A protein surface where exposed carboxylates lie beside leucines and bare backbone poses two chemical problems at once. A binder has to compensate charged groups as it displaces their water, and it has to cover the nonpolar ground without crowding it. The surface in this case belonged to a macro domain-containing protein from Qingdaovirus, and the binder was a nanobody.

Target sequence: MSIRIVKGDAITALLNGDIDYLVHQTNAVGGFGSGIAGQIRKRIPQAYQAYKDNYDFWINQGYDNIPLGNISTGGNVIHLHSQLNYGRSGKRYTNYGAMANGFNYLPEVLYDMDESPEDIVIGLPYLMGCGLGGGDWNIVYELIEQCLAPNVKEVIIYQL

Starting nanobody sequence: QVQLVETGGGLVQAGGSLRLSCVASGGTFRVLRMGWFRQAPGKERDFVAGIRFKRGSTYYQDSVKGRFTISRDNAKNTVYLQMNSLKPEDTAVYYCKAKIVELGEDDILDDVWGRGTLVTVSS

Predicted complex (target, then binder):
Amino acid sequence: MSIRIVKGDAITALLNGDIDYLVHQTNAVGGFGSGIAGQIRKRIPQAYQAYKDNYDFWINQGYDNIPLGNISTGGNVIHLHSQLNYGRSGKRYTNYGAMANGFNYLPEVLYDMDESPEDIVIGLPYLMGCGLGGGDWNIVYELIEQCLAPNVKEVIIYQL
Amino acid sequence: QVQLVETGGGLVQAGGSLRLSCVASGGTFRVLRMGWFRQAPGKERDFVAGIRFKRGSTYYQDSVKGRFTISRDNAKNTVYLQMNSLKPEDTAVYYCKAKIVELGEDDILDDVWGRGTLVTVSS
Repeated sequence: MSIRIVKGDAITALLNGDIDYLVHQTNAVGGFGSGIAGQIRKRIPQAYQAYKDNYDFWINQGYDNIPLGNISTGGNVIHLHSQLNYGRSGKRYTNYGAMANGFNYLPEVLYDMDESPEDIVIGLPYLMGCGLGGGDWNIVYELIEQCLAPNVKEVIIYQL
Repeated sequence: QVQLVETGGGLVQAGGSLRLSCVASGGTFRVLRMGWFRQAPGKERDFVAGIRFKRGSTYYQDSVKGRFTISRDNAKNTVYLQMNSLKPEDTAVYYCKAKIVELGEDDILDDVWGRGTLVTVSS
């Protein structure tokens, strides 16, 4: 439905009830220590635990990493596994196809959690996937606009 | 540590009304949303209605729309379910559920359930 950019901290917004879920990009190789992920780990430790449990599940199934485009959730945080690694494939680690796949899957995940996606307010950080992930915000914003926003009530992008 | 206590259940004739209440208490916390589920004998627990505490938006199972109204009192961490035009099919144990943030050294998002209150609608 709508997208707006506001000044603020997405984690604080989640804990204050301004958004229903926080979406952020994660790597697929078990790291959860830098950027917004590090702050999520400190402030919402159950979100980190869900990421770790999901990573361990896929490793125990014989995979080298979480399959890209997959989602995990905990503490009303949605982990979008749209970045494989850092330092092995060049400068851009953000996988736009995985990001789009994750956004398109999100309504099904929300239904599985007894949500009506059209009533849900999603928050996410400005420049998601663009810092260390090396993504282009114009491309990421287009993916949000085309693959996420049509399926939920509102997307709020938090700029610190 | 957060507990939910339901009140207001009872026996009522078809066509009648009941008002359920659920209070969240215990510790230091913020309520993000509260709602009601119900479980008839031999059946699975089903969603009935919910309300988001900050923005006040409500959502309902189709079978209760127009008959049930959910509301809240933010100051009292309390949710209400006004049930009108009751039918025998509404007979169930009604459970309160809350999604909360327990505030402390680490903030914890958790779902908490009440013990339930019985609603019996006689024909």

Residues are numbered sequentially along each chain, not by an antibody scheme. Every structure here was predicted, and every verdict on binding was computed from those models rather than measured.

At the start, the nanobody's CDR2 faced acidic target loops: Arg52 and Arg55 formed salt bridges with target Asp20, and Lys54 with target Asp18. In CDR1, Arg33 paired with target Glu115, while Arg30 hydrogen-bonded to the backbone of target Leu15. CDR3 supplied the nonpolar contacts, with Val101 against target Leu15 and Leu109 against target Leu14, Leu15 and Gly75. Each design that followed was built on the best design so far and compared with it.

The first design combined Arg52Tyr and Lys54Gln in CDR2 with Lys99His in CDR3, and computed binding went down sharply. No reliable complex emerged. Arg52 and Lys54 had both paired with target aspartates, whereas Lys99 only grazed target Asn76. Losing two salt bridges was a plausible cause, although the three mutations could not be judged separately.

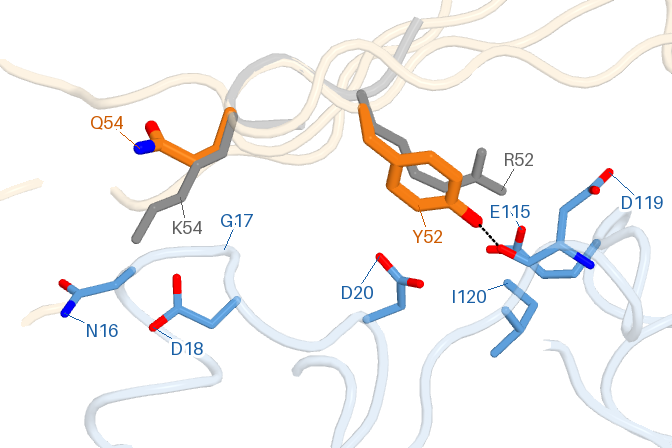
Arg52Tyr and Lys54Gln near target Asp18 and Asp20, with old side chains in gray, new ones in orange and target residues in blue. Here and below, any dashes link polar atoms that lie close in one sampled model; the text goes by what most predictions agree on, which may be fewer bonds.

Leu32Phe, in CDR1, was predicted to be damaging. The leucine had lightly brushed the target from Leu14 to Gly17, and the ring now pressed against Leu14, Gly17 and Asp20. Other contacts shifted around it: Arg55 exchanged one backbone hydrogen bond for another, Lys54 lost its bond to target Asn16, and Val101 left target Leu15. The extra bulk apparently disturbed more than it added.

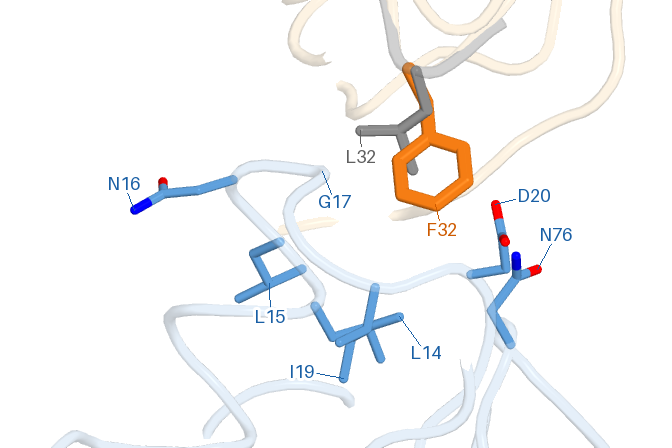
Leu32Phe beside target Leu14, Gly17 and Asp20.

A design carrying Arg30Leu, Lys54Ser and Leu109Ala was predicted to bind far more weakly, and its placement on the target was uncertain. It had removed a hydrogen-bond donor to target Leu15, the charge facing target Asp18 and most of a nonpolar CDR3 side chain. With all three loops altered, the loss could not be assigned to one.

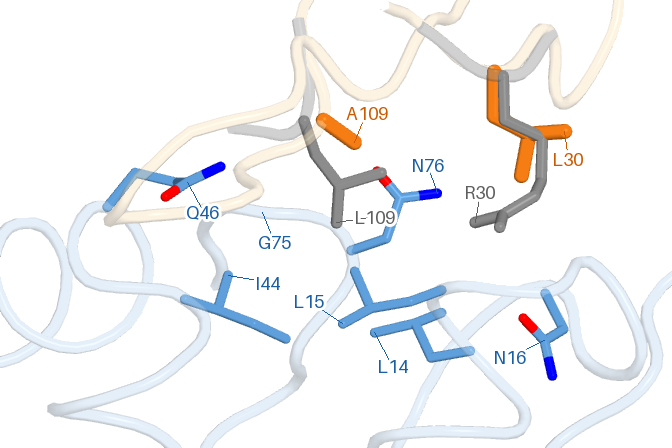
Leu109Ala and Arg30Leu laid onto the earlier design's pose, near target Leu14, Leu15 and Gly75.

Arg52Ile alone sent computed binding steeply down, leaving no dependable pose. Arginine had reached target Asp20 with a long, positively charged side chain. Isoleucine offers neither that reach nor any means of compensating a carboxylate, which suggested that the interface relied on this salt bridge.

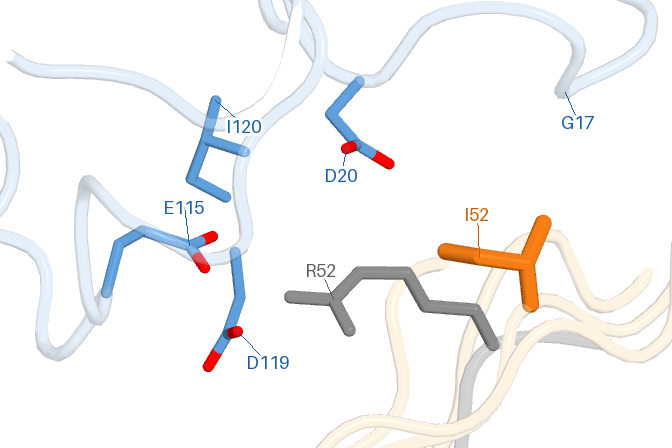
Arg52Ile near target Asp20, Glu115 and Asp119.

Arg52Asp was also predicted to be severely damaging, again without a credible complex. Aspartate restored polarity but with the opposite charge, which would be expected to repel target Asp20. The starting nanobody remained the best design so far.

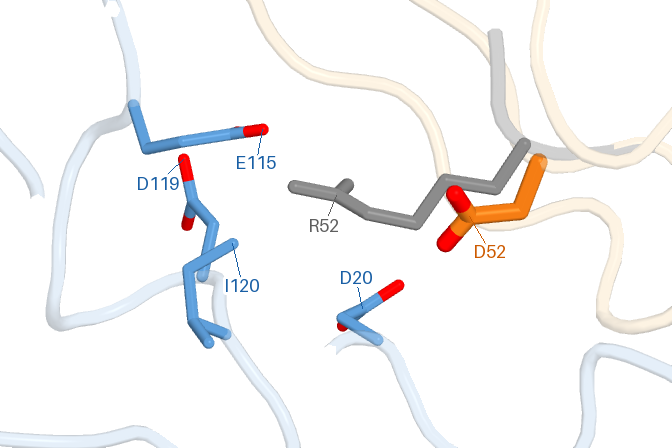
Arg52Asp near target Asp20, Glu115 and Asp119.

Together, Arg33Lys, Lys54Met and Lys99Asp were predicted to be tolerated, with little net change. Lys33 kept the salt bridge to target Glu115. Met54 gave up the bonds to target Asn16 and Asp18 and rested on Gly17, while Asp99 gained a hydrogen bond to target Asn76. The nanobody's Tyr59 also settled against target Asp114 and Glu115. Gains may have offset losses, and the mutations were not kept.

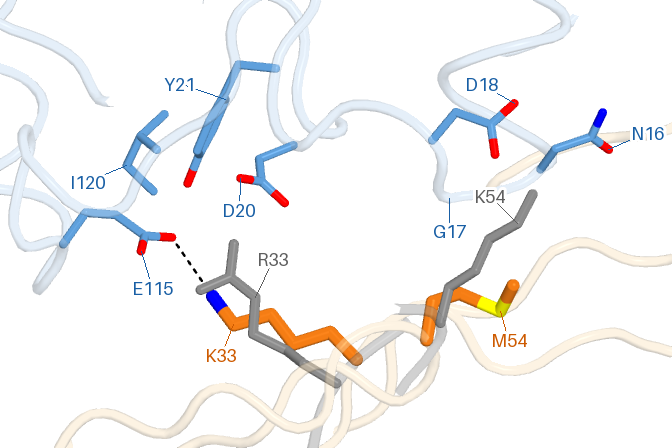
Arg33Lys and Lys54Met near target Gly17, Asp18 and Glu115.

The next design returned to CDR1 with Leu32Tyr, and computed binding fell heavily. The complex could not be modelled with confidence. Both aromatic replacements had now fared worse than leucine, suggesting that there was too little room for a ring beside the target's Leu14 to Gly17 stretch.

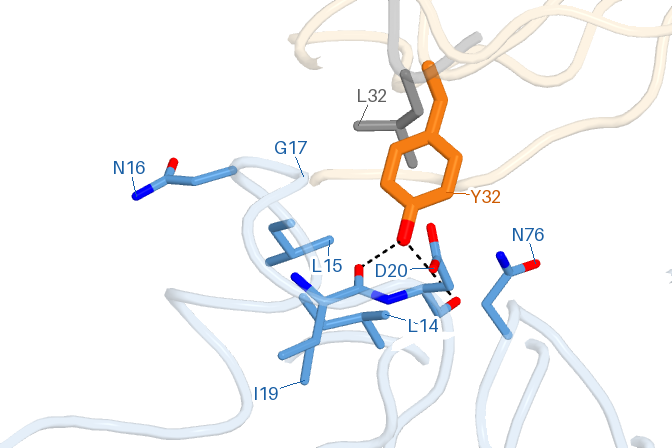
Leu32Tyr beside the target stretch from Leu14 to Gly17.

Ser57Tyr, in CDR2, was predicted to be advantageous. Serine had made no lasting contact, but tyrosine reached target Lys153, lying against it and forming a hydrogen bond. The nanobody's Arg33 and Tyr59 gained packing on target Asp20 and Asp119, respectively, although Lys54 and Arg55 lost some polar contacts. Extending the interface from an idle position seemingly outweighed those losses, and this became the best design so far.

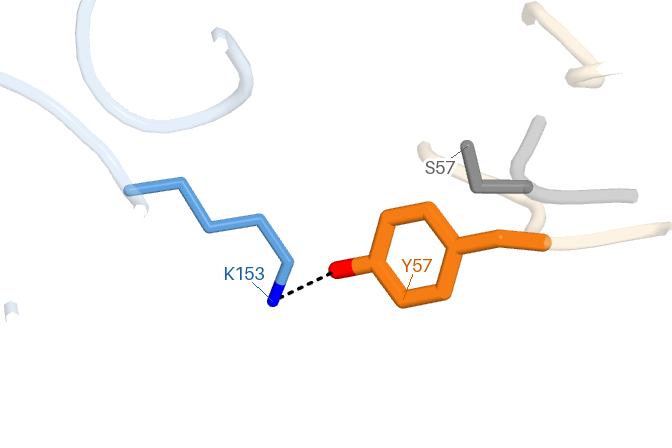
Ser57Tyr with target Lys153.

On that background, Arg33Lys by itself lowered computed binding. Arginine had bridged both Asp20 and Glu115 of the target, while lysine held only Glu115, and the nanobody's Leu109 slipped off target Leu15. A broad guanidinium group can span two carboxylates more readily than a single amine, but these contacts did not establish which loss mattered.

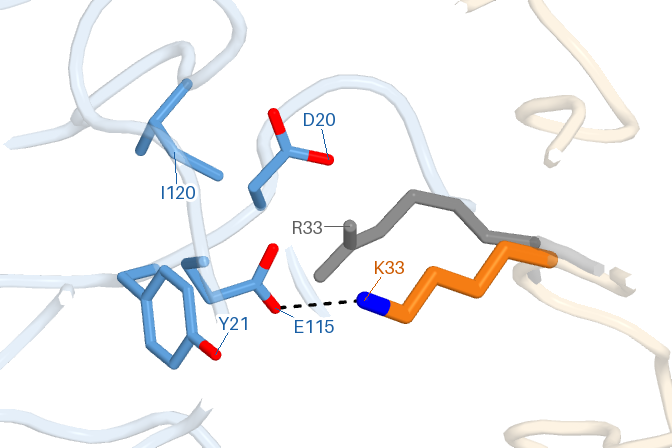
Arg33Lys near target Asp20 and Glu115.

Tyr57Phe left computed binding essentially unchanged. Without the hydroxyl, the ring had no persistent contact with target Lys153 or any other target residue. The hydrogen bond therefore seemed dispensable, and the contacts did not explain why phenylalanine did as well. Tyrosine was retained.

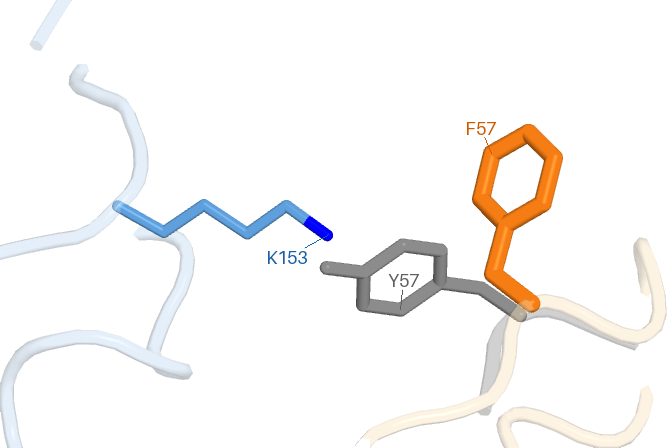
Tyr57Phe with target Lys153.

The Leu109Lys design was predicted to bind much more weakly and had no well-defined pose. Leucine had nestled among target Leu15, Ile44, Gly75 and Asn76, with its backbone hydrogen-bonded to target Gln46. Placing a charge in that largely nonpolar hollow probably meant shedding water with no acidic partner in return.

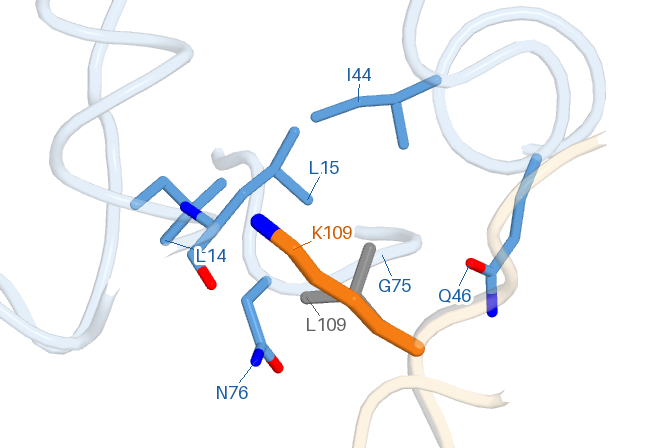
Leu109Lys laid onto the earlier design's pose, among target Leu15, Ile44, Gly75 and Asn76.

Asp106Thr, in CDR3, raised computed binding. Both side chains lay against target Pro45, and a neutral residue may suit a proline ring better than a carboxylate does. The clearer changes were in CDR2, where Arg55 regained its salt bridge to target Asp20 and engaged Gly17 and Asp18, so the benefit may have been partly indirect. Thr106 joined Tyr57 in the best design so far.

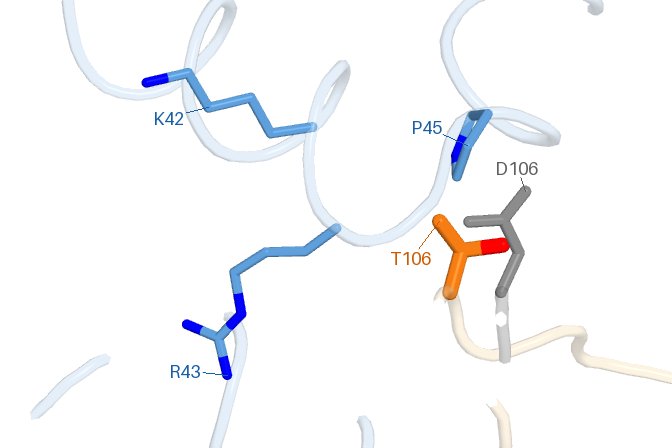
Asp106Thr near target Lys42, Arg43 and Pro45.

Adding Tyr59Asn, Thr106Ala and Leu109Ile gave a design predicted to bind more tightly. Asn59 still met target Asp119, and Ala106 still met target Pro45. Ile109 preserved the backbone bond to target Gln46 and most of the packing, trading target Ile44 for Leu14, while the nanobody's Lys99 closed onto target Asn76. A subtly better fit was plausible, but no single mutation could be credited. All three were carried forward.

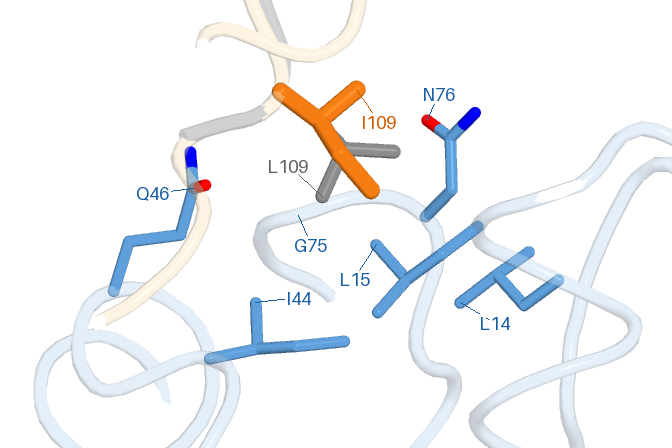
Leu109Ile among target Leu14, Leu15, Ile44, Gly75 and Asn76.

Arg33Gln was predicted to be tolerated, with binding about level. Glutamine lost both salt bridges and only skimmed target Asp20, but the nanobody's Arg52 took over the pairing with target Glu115. A similar pairing had not rescued Arg33Lys, so the contacts left the difference unexplained. Arginine stayed, though a charge here was evidently not essential in the models.

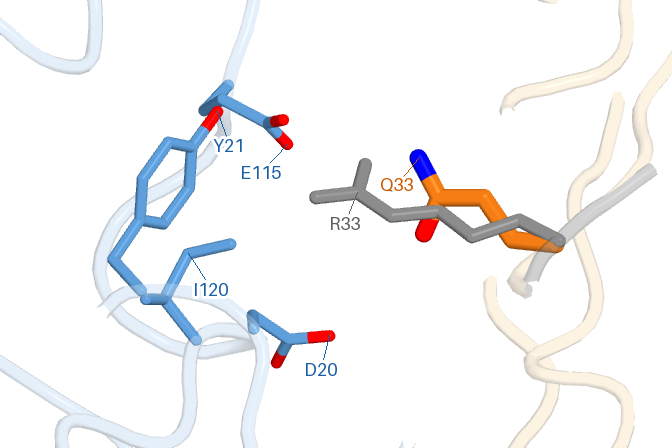
Arg33Gln near target Asp20 and Glu115.

The combination of Arg52Tyr, Arg55Lys and Ile109Leu was predicted to be highly damaging and yielded no trustworthy complex. It altered both CDR2 arginines that paired with target Asp20, while returning position 109 to a residue that had fitted earlier. The loss of Arg52 was the likeliest culprit, given the single mutations there, but the other two could have contributed.

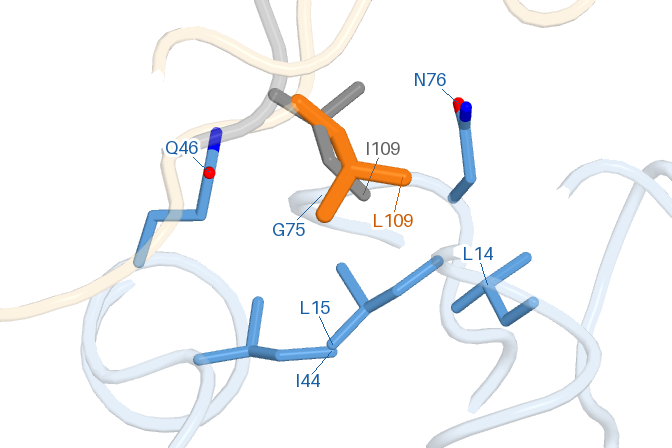
Ile109Leu near target Leu14, Leu15, Gly75 and Asn76.

With Lys54Leu, computed binding dropped a long way. Leucine still lay against target Asp18 but could not form its salt bridge. The nanobody's Arg33 also lost target Asp20, and its Arg55 came close to the like-charged target Arg4. Since methionine had been tolerated here in another combination, the penalty probably reflected side-chain shape and surroundings as well as charge.

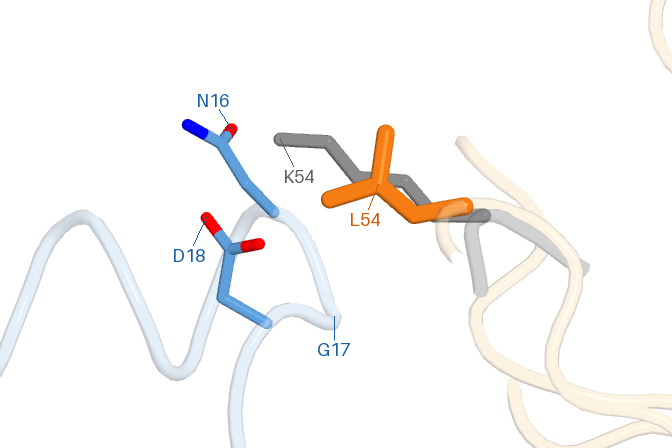
Lys54Leu beside target Asn16, Gly17 and Asp18.

Ile109Ser was predicted to weaken binding greatly. Serine abandoned the packing against target Leu14, Leu15, Gly75 and Asn76, and made only glancing contact with Gln46. The nanobody's Lys99 lost target Asn76, and its Asp107 lost a backbone hydrogen bond to target Arg43. The larger aliphatic side chain appeared to hold the surrounding loop in place.

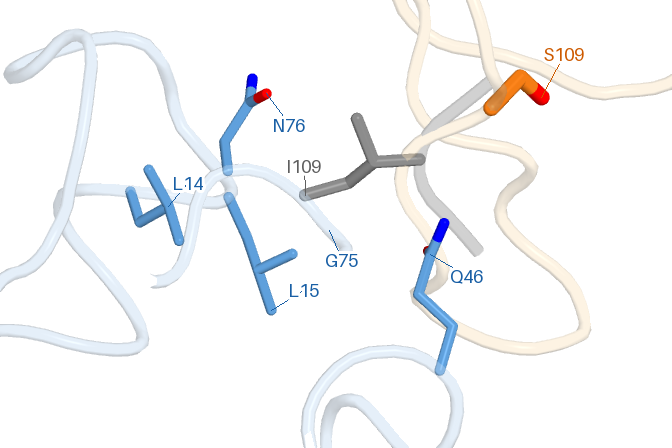
Ile109Ser near target Leu14, Leu15, Gln46 and Gly75.

Lys54Pro, Arg55His and Ile108Val together cut computed binding substantially. Pro54 rested on target Gly17 and His55 hydrogen-bonded to target Asp18, but the salt bridges from both positions were gone, as was the one from Arg33 to target Asp20. Position 108 only brushed target Gln46 before and after, which pointed to the CDR2 pair without separating them.

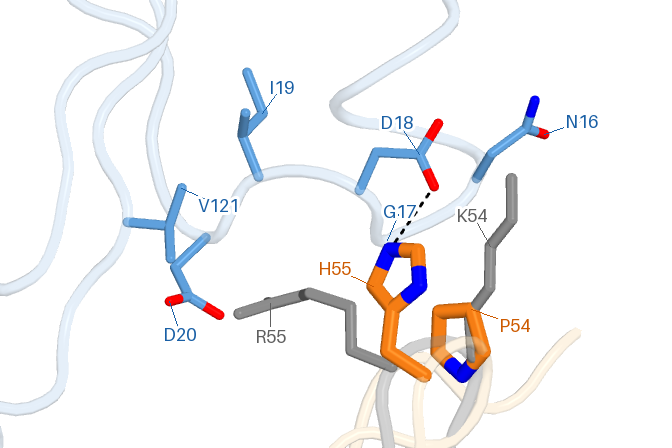
Arg55His and Lys54Pro near target Gly17, Asp18 and Asp20.

The best design overall carried Ser57Tyr, Tyr59Asn, Asp106Ala and Leu109Ile. It was predicted to bind far more tightly than the starting nanobody, with a confidently modelled interface.

Final nanobody sequence: QVQLVETGGGLVQAGGSLRLSCVASGGTFRVLRMGWFRQAPGKERDFVAGIRFKRGYTNYQDSVKGRFTISRDNAKNTVYLQMNSLKPEDTAVYYCKAKIVELGEADIIDDVWGRGTLVTVSS

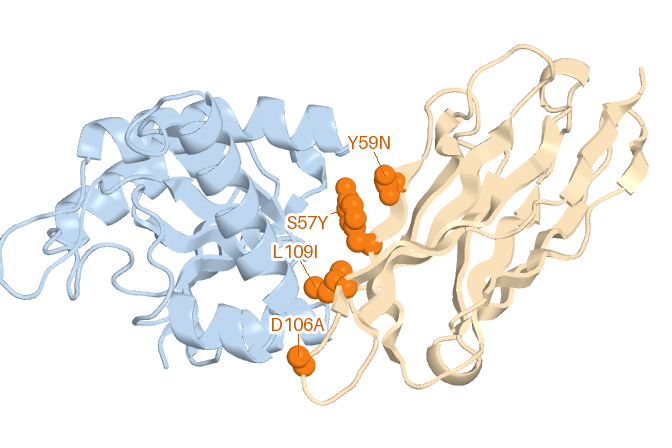
The whole final complex, with the target in pale blue, the nanobody in pale orange and the side chains that differ from the start as orange spheres.

Against this target, the predictions favored two complementary anchors. One was a basic CDR2 facing target Asp18 and Asp20, with arginine at position 52 above all, supported by Lys54 and Arg55. The other was a branched aliphatic side chain at position 109, isoleucine or leucine, set against target Leu14, Leu15, Gly75 and Asn76. Around these, they favored an aromatic residue at 57, a small neutral one at 106 beside target Pro45, and leucine at 32. Position 33 accepted arginine or glutamine, though lysine alone was unfavorable. The changes to avoid, on this computed evidence, were replacing Arg52, stripping charge from CDR2 without compensation, forcing a ring into position 32, and putting a charged or small polar residue at 109.